Engineer: What is the starting design, and how does it sit? It's a 71-residue minibinder against a DUF2513 domain-containing protein from Acetobacter.

Target: MTEISENFSRKMLQLASETANPDFEALDPGHPVEDLDDYIMAHLRHLISAGLIRVGGIQRTSTRRWIYHGPVSLTPAGHLVLD

Starting binder: SDELLSMSEQYQVIKDYAAENGISEEEFDRYWALVLERIAEIKGASLEQLIFTYISYDELMDILDDVVANA

Structure prediction before any mutation:
Amino acid sequence: MTEISENFSRKMLQLASETANPDFEALDPGHPVEDLDDYIMAHLRHLISAGLIRVGGIQRTSTRRWIYHGPVSLTPAGHLVLD
Amino acid sequence: SDELLSMSEQYQVIKDYAAENGISEEEFDRYWALVLERIAEIKGASLEQLIFTYISYDELMDILDDVVANA
């Protein structure tokens, strides 16, 4: 189970505010993580579930990994939290 | 018991309310932002601190009622 980082969440929100195609893999968690893609997707799912971010779609693959597609945007609440 | 709601649980409550009342996605997005702003005001918290802010269902519904009534 991945612990959600406030700092990493803010970095993701900031990047999503700047572009519809953010490169989340370029972000630095600030500590070792076993699987960066899983770490990113845990945070993205959290931010979606909290109503701060939207994506075109999100799904679990046949290999039981999470992926997303389509444009990324902040909700009004997402913009508010960054302010 | 008086269970407190995480931010994502609060969002789900507002989302369910919007669905039950036929509220458009655009209106729902606005209500959620307004609810968060109101919670920050009540708790004396910054908006960043709301990610870790817990409130009760009854408190949330009181806030939502105020938001809808003044929207």

Analyst: The prediction can't place it reliably on the target. All structures here are generated by computer, and binding effects are estimated from them rather than measured.

Engineer: The first step mutates the binder's first and second helices. Are Met7Phe and Ala33Trp bad news for binding?

Analyst: Yes, predicted binding suffers. Both add aromatic bulk, but neither design settles into a clear position, so contacts can't say why.

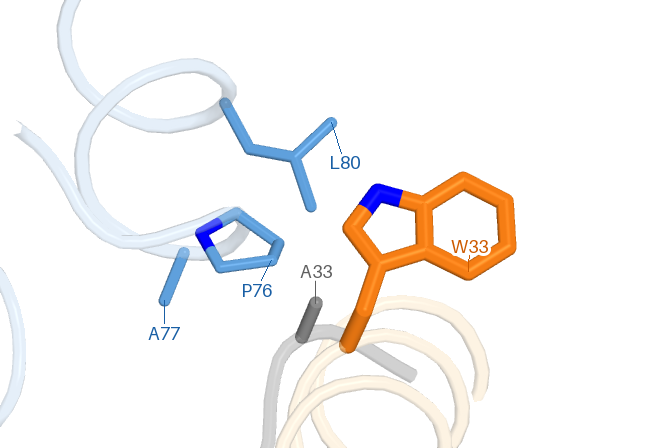
Binder Ala33Trp with target Pro76, Ala77 and Leu80, showing the old side chain in gray, the new one in orange and target residues in blue. In every panel, a dashed line is a polar contact in that particular model; the description keeps to bonds found in a majority of the models.

Engineer: Ser8Lys and Tyr11Gln in the first helix, with Glu48Val in a loop: stronger or weaker?

Analyst: Weaker, as modelled. The charge shifts positive and a ring disappears, but the placement remains too uncertain to interpret.

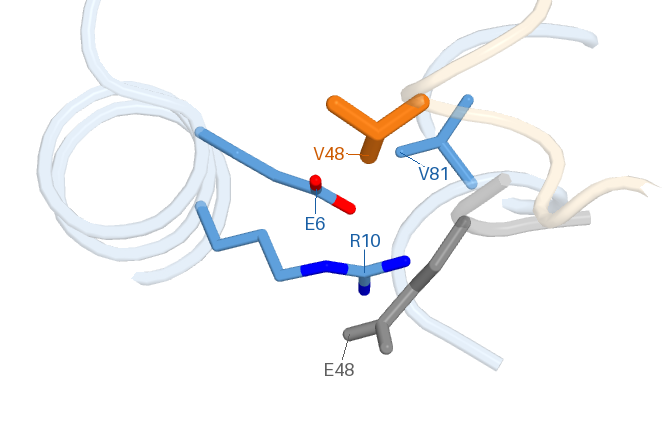
Glu48Val with target Glu6, Arg10 and Val81.

Engineer: If we make Asp29Gly in the second helix and Leu47Phe in the loop, do we lose affinity?

Analyst: Yes, predicted affinity falls. Glycine can loosen a helix, though there's still no dependable interface to inspect.

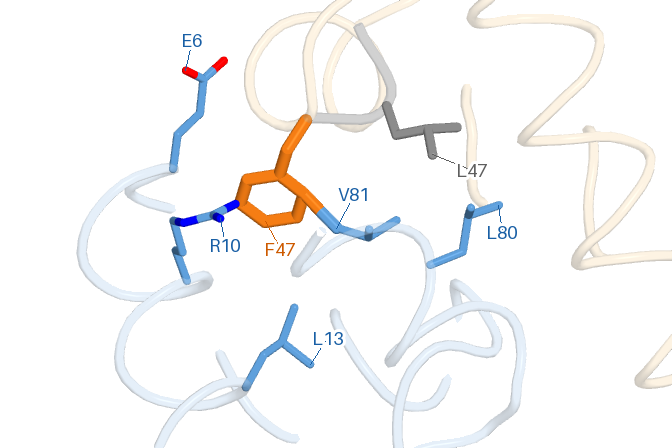
Leu47Phe with target Arg10, Leu13, Leu80 and Val81.

Engineer: Claim: Tyr11Ser with Ala33Met binds about as well as the starting design. True or false?

Analyst: False; it's predicted to bind worse. Again the docking is unresolved and offers no explanation, and we keep the starting sequence.

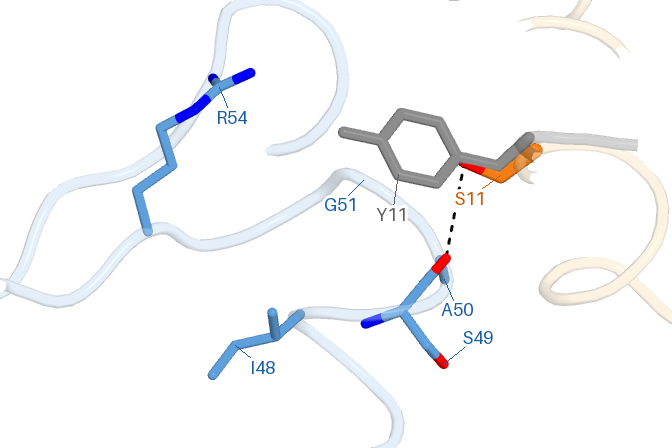
Tyr11Ser with target Ser49, Ala50, Gly51 and Arg54.

Engineer: Evaluate Glu25Ile in the second helix with Ile51Met in the loop: better, worse or equivalent?

Analyst: A better predicted binder, now with a definite placement. Met51 brushes the target's Ser9, His46, Leu47, Leu52 and Val81, while Ile25 makes no consistent contact. Flexible methionine may fit that partly hydrophobic patch better than branched isoleucine, though the two mutations aren't separated. This becomes the best design so far.

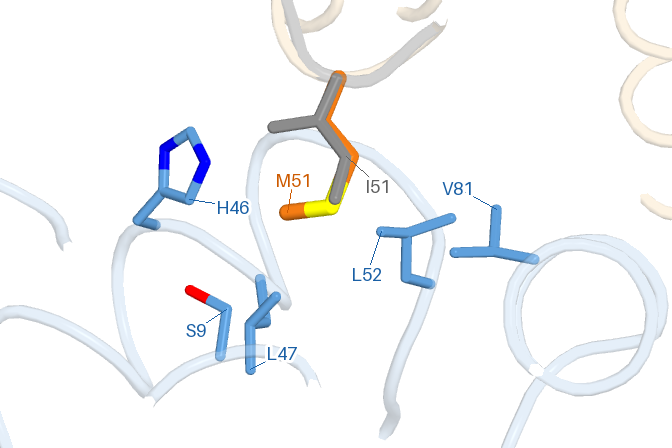
Ile51Met with target Ser9, His46, Leu47, Leu52 and Val81.

Engineer: What do Tyr11Leu and the loop mutation Phe52Arg do to binding?

Analyst: Negative, by prediction. Tyr11 rests on the target's Ala50 and Gly51, and Phe52 on its Glu6. With both replaced, the placement turns uncertain, even though arginine could in principle pair with that glutamate.

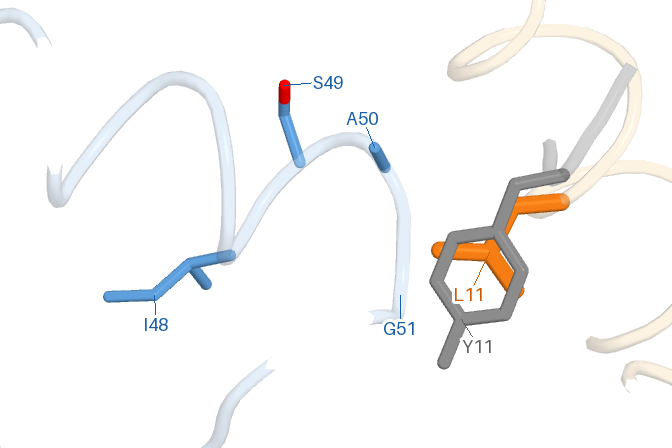
Tyr11Leu with target Ile48, Ser49, Ala50 and Gly51.

Engineer: Are Tyr11Gly and Phe52Tyr bad news?

Analyst: Yes, modelled binding suffers badly, and the binder loses its defined position. Residue 52 only gains a hydroxyl, so I suspect glycine, which removes the ring covering target Ala50 and Gly51 and may weaken the helix.

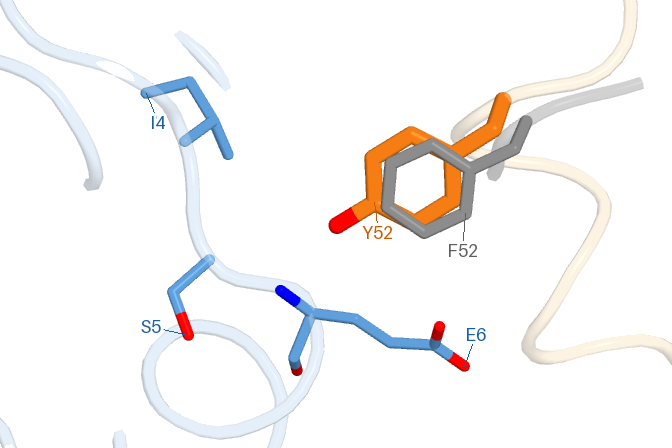
Phe52Tyr with target Ile4, Ser5 and Glu6.

Engineer: Pick the word for Met7Phe with Asp29Asn: stronger or weaker?

Analyst: Much weaker in the prediction, with no reliable docking. Met7 lies against the target's Ala50 and Leu52, where a rigid ring may not fit. Asp29 touches target Pro76 and forms a salt bridge with Arg54, which neutral asparagine cannot do. Either could be responsible.

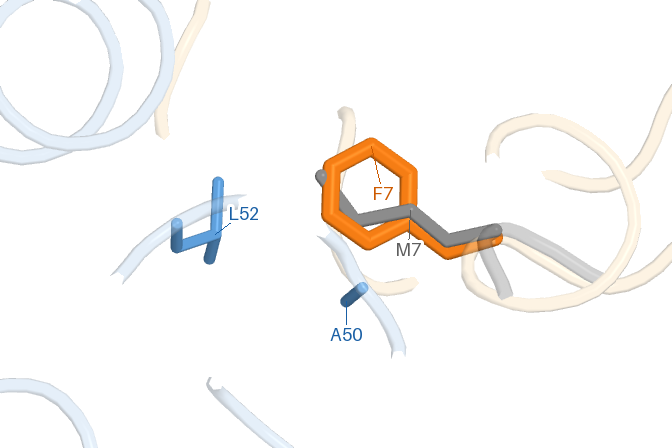
Met7Phe with target Ala50 and Leu52.

Engineer: Do we lose affinity with Ser8Pro and Leu47Asn?

Analyst: No, the predicted gain is large. Ser8 touches only the target's Ser49, whereas Pro8 also reaches His46 and Ala50. Proline is often tolerated near a helix's start, and its ring offers packing surface. Asn47 keeps leucine's contact with target Leu80 and adds a hydrogen bond to its backbone. Binder Leu36 and Glu37 also settle against Ala77 and Leu80, respectively. Both mutations carry forward.

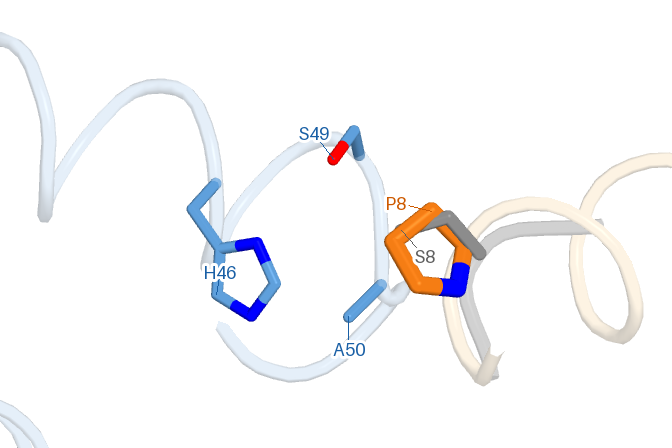
Ser8Pro with target His46, Ser49 and Ala50.

Engineer: Claim: Glu48Asp, Leu50Val and Phe52Trp, all in the loop, leave binding about equal to the best design so far. True?

Analyst: False; expect worse binding. Asp48 retains glutamate's salt bridge to target Arg10 but loses its packing there. Residue 50 trades a glancing contact with Leu80 for one with Val81. Trp52 adds packing on target Ile4 and a hydrogen bond to Glu6, so extra contacts don't guarantee improvement.

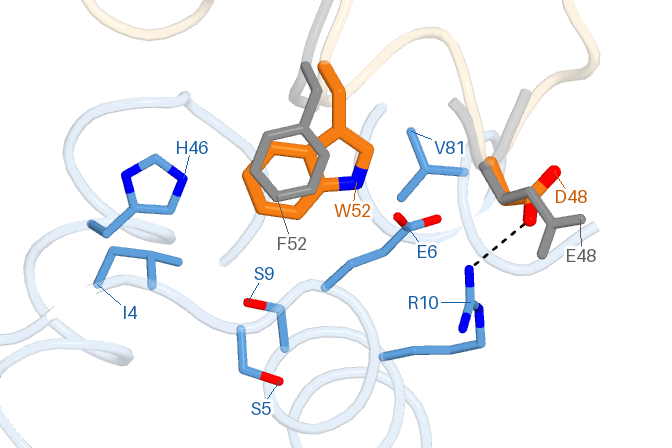
Phe52Trp and Glu48Asp with target Ile4, Glu6 and Arg10.

Engineer: How do Ala33Lys and Asn47Gln rate: better, worse or equivalent?

Analyst: Worse, as computed. Lys33 extends alanine's contacts with target Pro76 and Ala77 to Leu80, but brings charge to a nonpolar patch. The longer Gln47 still touches Leu80 but misses its backbone hydrogen bond. Binder Glu48 also loses its salt bridge to Arg10, and Tyr11's new hydrogen bond to Arg54 apparently doesn't compensate.

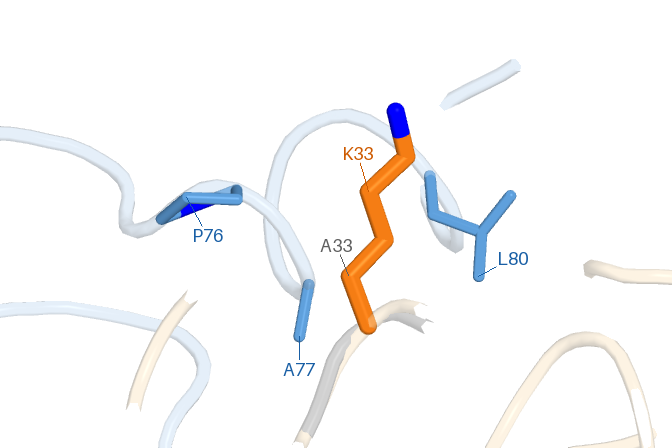
Ala33Lys with target Pro76, Ala77 and Leu80.

Engineer: What's the effect of Asp29Gly with Glu48Asp?

Analyst: Strongly negative, in the prediction. Gly29 gives up the salt bridge to target Arg54 and packing on Thr75, and only skims Pro76. This time Asp48 loses Arg10 and sits near the target's Glu6, a like charge. Two lost charge pairs and a possible repulsion plausibly explain the drop.

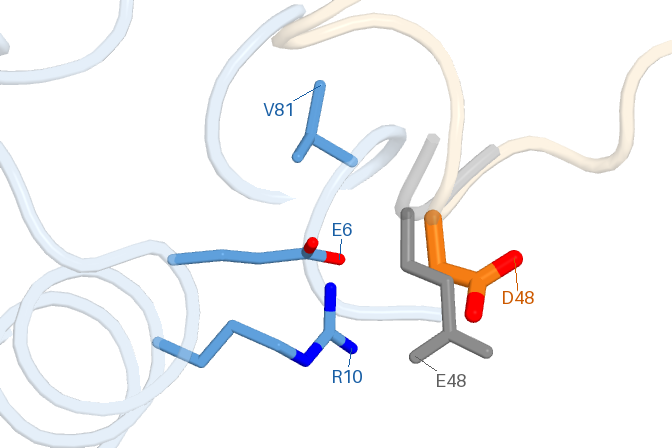
Glu48Asp with target Glu6, Arg10 and Val81.

Engineer: Is it bad news to combine Glu37Asn, in the second helix, with Asn47Ser and Leu50Val?

Analyst: Yes, predicted binding drops sharply. Ser47 preserves both the packing and the backbone hydrogen bond at target Leu80. But Asn37 only grazes Leu80, where glutamate packs, and Val50 loses leucine's light touch on it. Shorter side chains may leave that hydrophobic residue poorly covered.

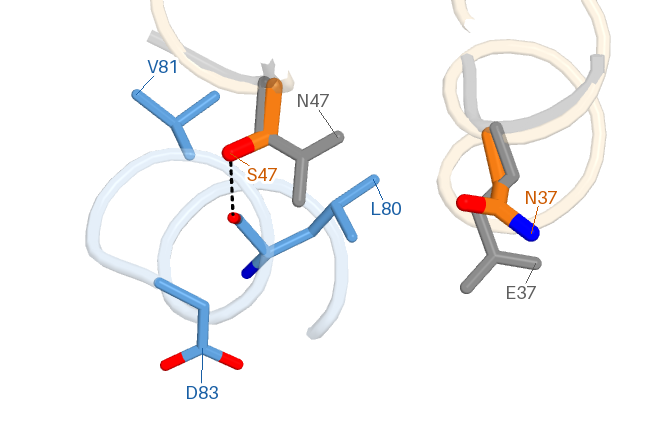
Asn47Ser and Glu37Asn with target Leu80, Val81 and Asp83.

Engineer: Glu48Ser with Phe52Ser: stronger or weaker?

Analyst: Stronger, as modelled. Ser48 replaces the salt bridge and packing at target Arg10 with a backbone hydrogen bond, and Ser52 hardly reaches Glu6. Meanwhile binder Leu36 gains packing on Leu80, Leu50 gains Val81, and Met51 trades Val81 for Arg10. Smaller side chains may let the loop settle differently. This is now the best design so far.

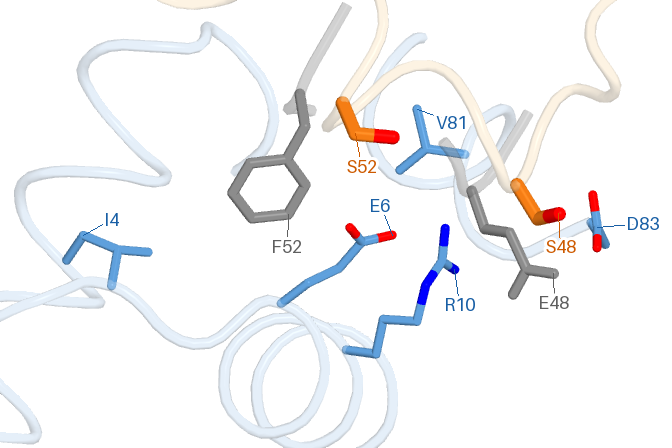
Glu48Ser and Phe52Ser with target Glu6, Arg10 and Val81.

Engineer: If we make Met7Leu in the first helix, and Trp32Phe and Ala33Val in the second, do we lose affinity?

Analyst: No, we're predicted to gain it. Leu7 keeps the target's Ala50 and Leu52, and Val33 keeps Pro76. Phe32 stays on Gly51 and Ala77 but lacks tryptophan's hydrogen bond to the Ala50 backbone. Binder Met51 regains Val81. The contacts don't fully explain the gain, though a snugger hydrophobic fit might. All three carry forward.

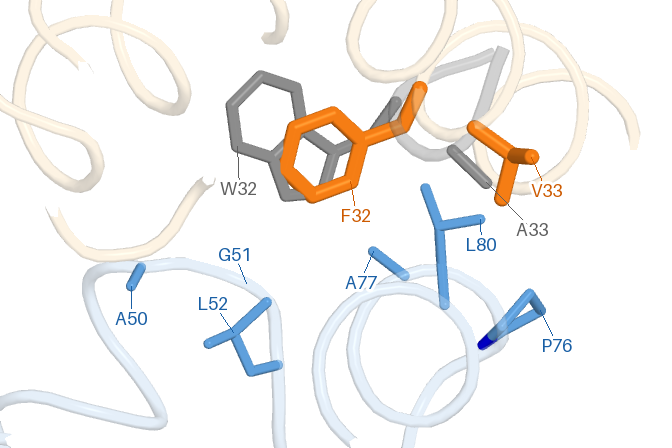
Trp32Phe and Ala33Val with target Ala50, Gly51, Pro76 and Ala77.

Engineer: Claim: Ser6Asp, Glu37Lys and Ala45Ile leave binding about equal. True or false?

Analyst: True, by prediction. Loop positions 6 and 45 have no lasting target contact before or after. Lys37 packs on target Leu80 as glutamate does, suggesting that length matters more than charge there. Binder Ser52 gains a hydrogen bond to Glu6, while Met51 loses Glu6 and Leu52. The mutations aren't kept.

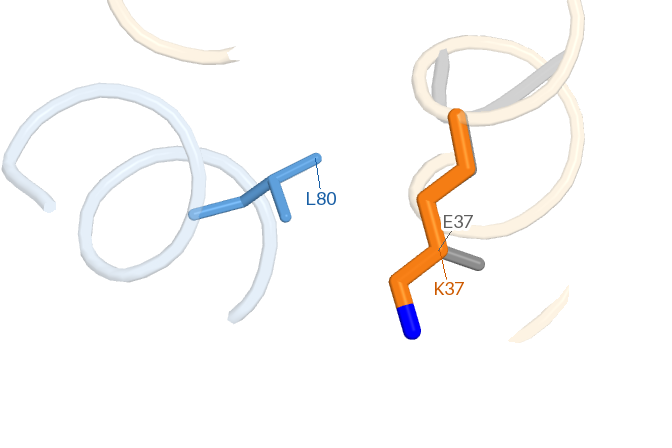
Glu37Lys with target Leu80.

Engineer: Evaluate Leu7Trp, Glu37Pro and Met51Asn.

Analyst: A far worse predicted binder, with no trustworthy placement. Tryptophan may crowd the target's Ala50 and Leu52, and proline may disrupt the helix beside Leu80. Short, polar asparagine seems a poor substitute for Met51, which spans target Glu6, Arg10, Leu13, Leu52 and Val81. Any of them could contribute.

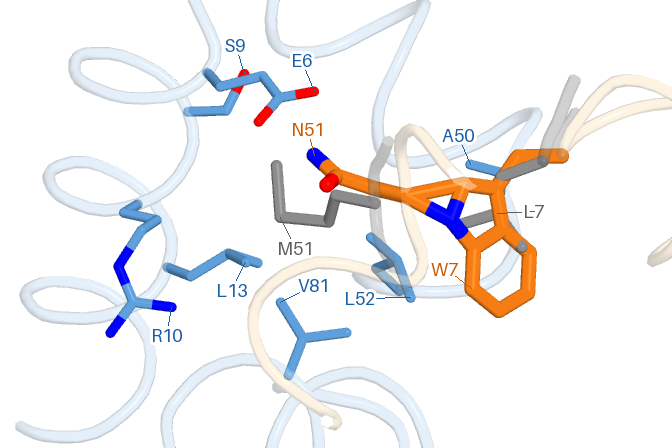
Met51Asn and Leu7Trp with target Arg10, Leu13, Ala50, Leu52 and Val81.

Engineer: What's the effect of Phe28Leu in the second helix and Ile55Val in the loop?

Analyst: Neutral, as computed. Neither position consistently touches the target, before or after. Elsewhere, binder Tyr11 and Ile25 pick up Arg54, Tyr11 loses Ser49, and Val33 replaces Leu36 on Ala77. The best design so far stands.

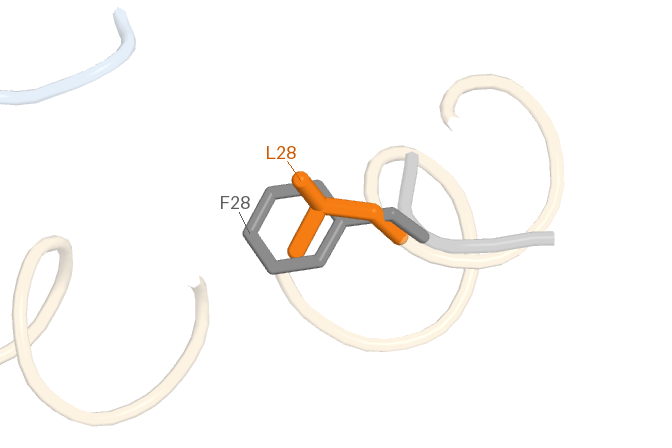
Phe28Leu, with no target residue close enough to draw.

Engineer: Which design is best overall?

Analyst: The one carrying Met7Leu, Ser8Pro, Glu25Ile, Trp32Phe, Ala33Val, Leu47Asn, Glu48Ser, Ile51Met and Phe52Ser. It's predicted to bind far better than the start, with a confidently modelled interface.

Final binder: SDELLSLPEQYQVIKDYAAENGISIEEFDRYFVLVLERIAEIKGASNSQLMSTYISYDELMDILDDVVANA

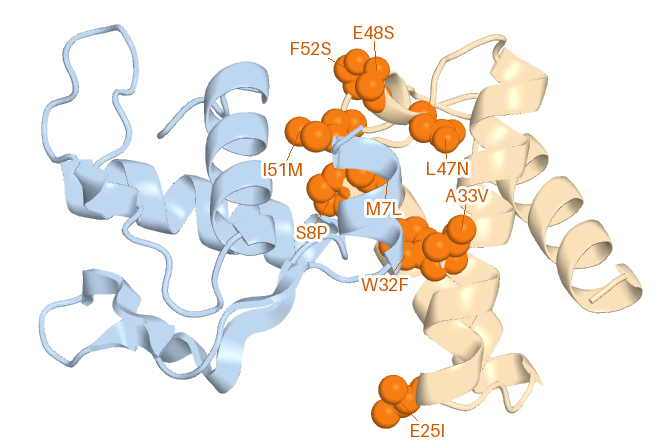
The final complex, with the target pale blue, the binder pale orange and side chains that differ from the start as orange spheres.

Engineer: So what does this target want from a binder?

Analyst: The predictions favor a mostly hydrophobic face with a few polar anchors, though mutations always come in groups, so individual preferences are inferences.

In the first helix, that means aliphatic Leu7, compact Pro8 and aromatic Tyr11 over the target's stretch from His46 to Leu52. In the second, Asp29 supplies a negative charge for target Arg54, while Phe32, Val33 and Leu36 cover Gly51, Pro76, Ala77 and Leu80. Position 37 seems to need a long side chain of either charge to reach Leu80.

In the loop, the predictions favor a short polar Asn47 beside target Leu80, Leu50 against Val81, and flexible Met51 reaching Leu13, Leu52 and Val81. Small serines suit 48 and 52, with Ser48 making a backbone hydrogen bond to Arg10.

They argue against aromatic bulk at 7, replacing Tyr11, removing the charge at 29, large side chains at 33, aspartate at 48, and shortening 37, 50 or 51.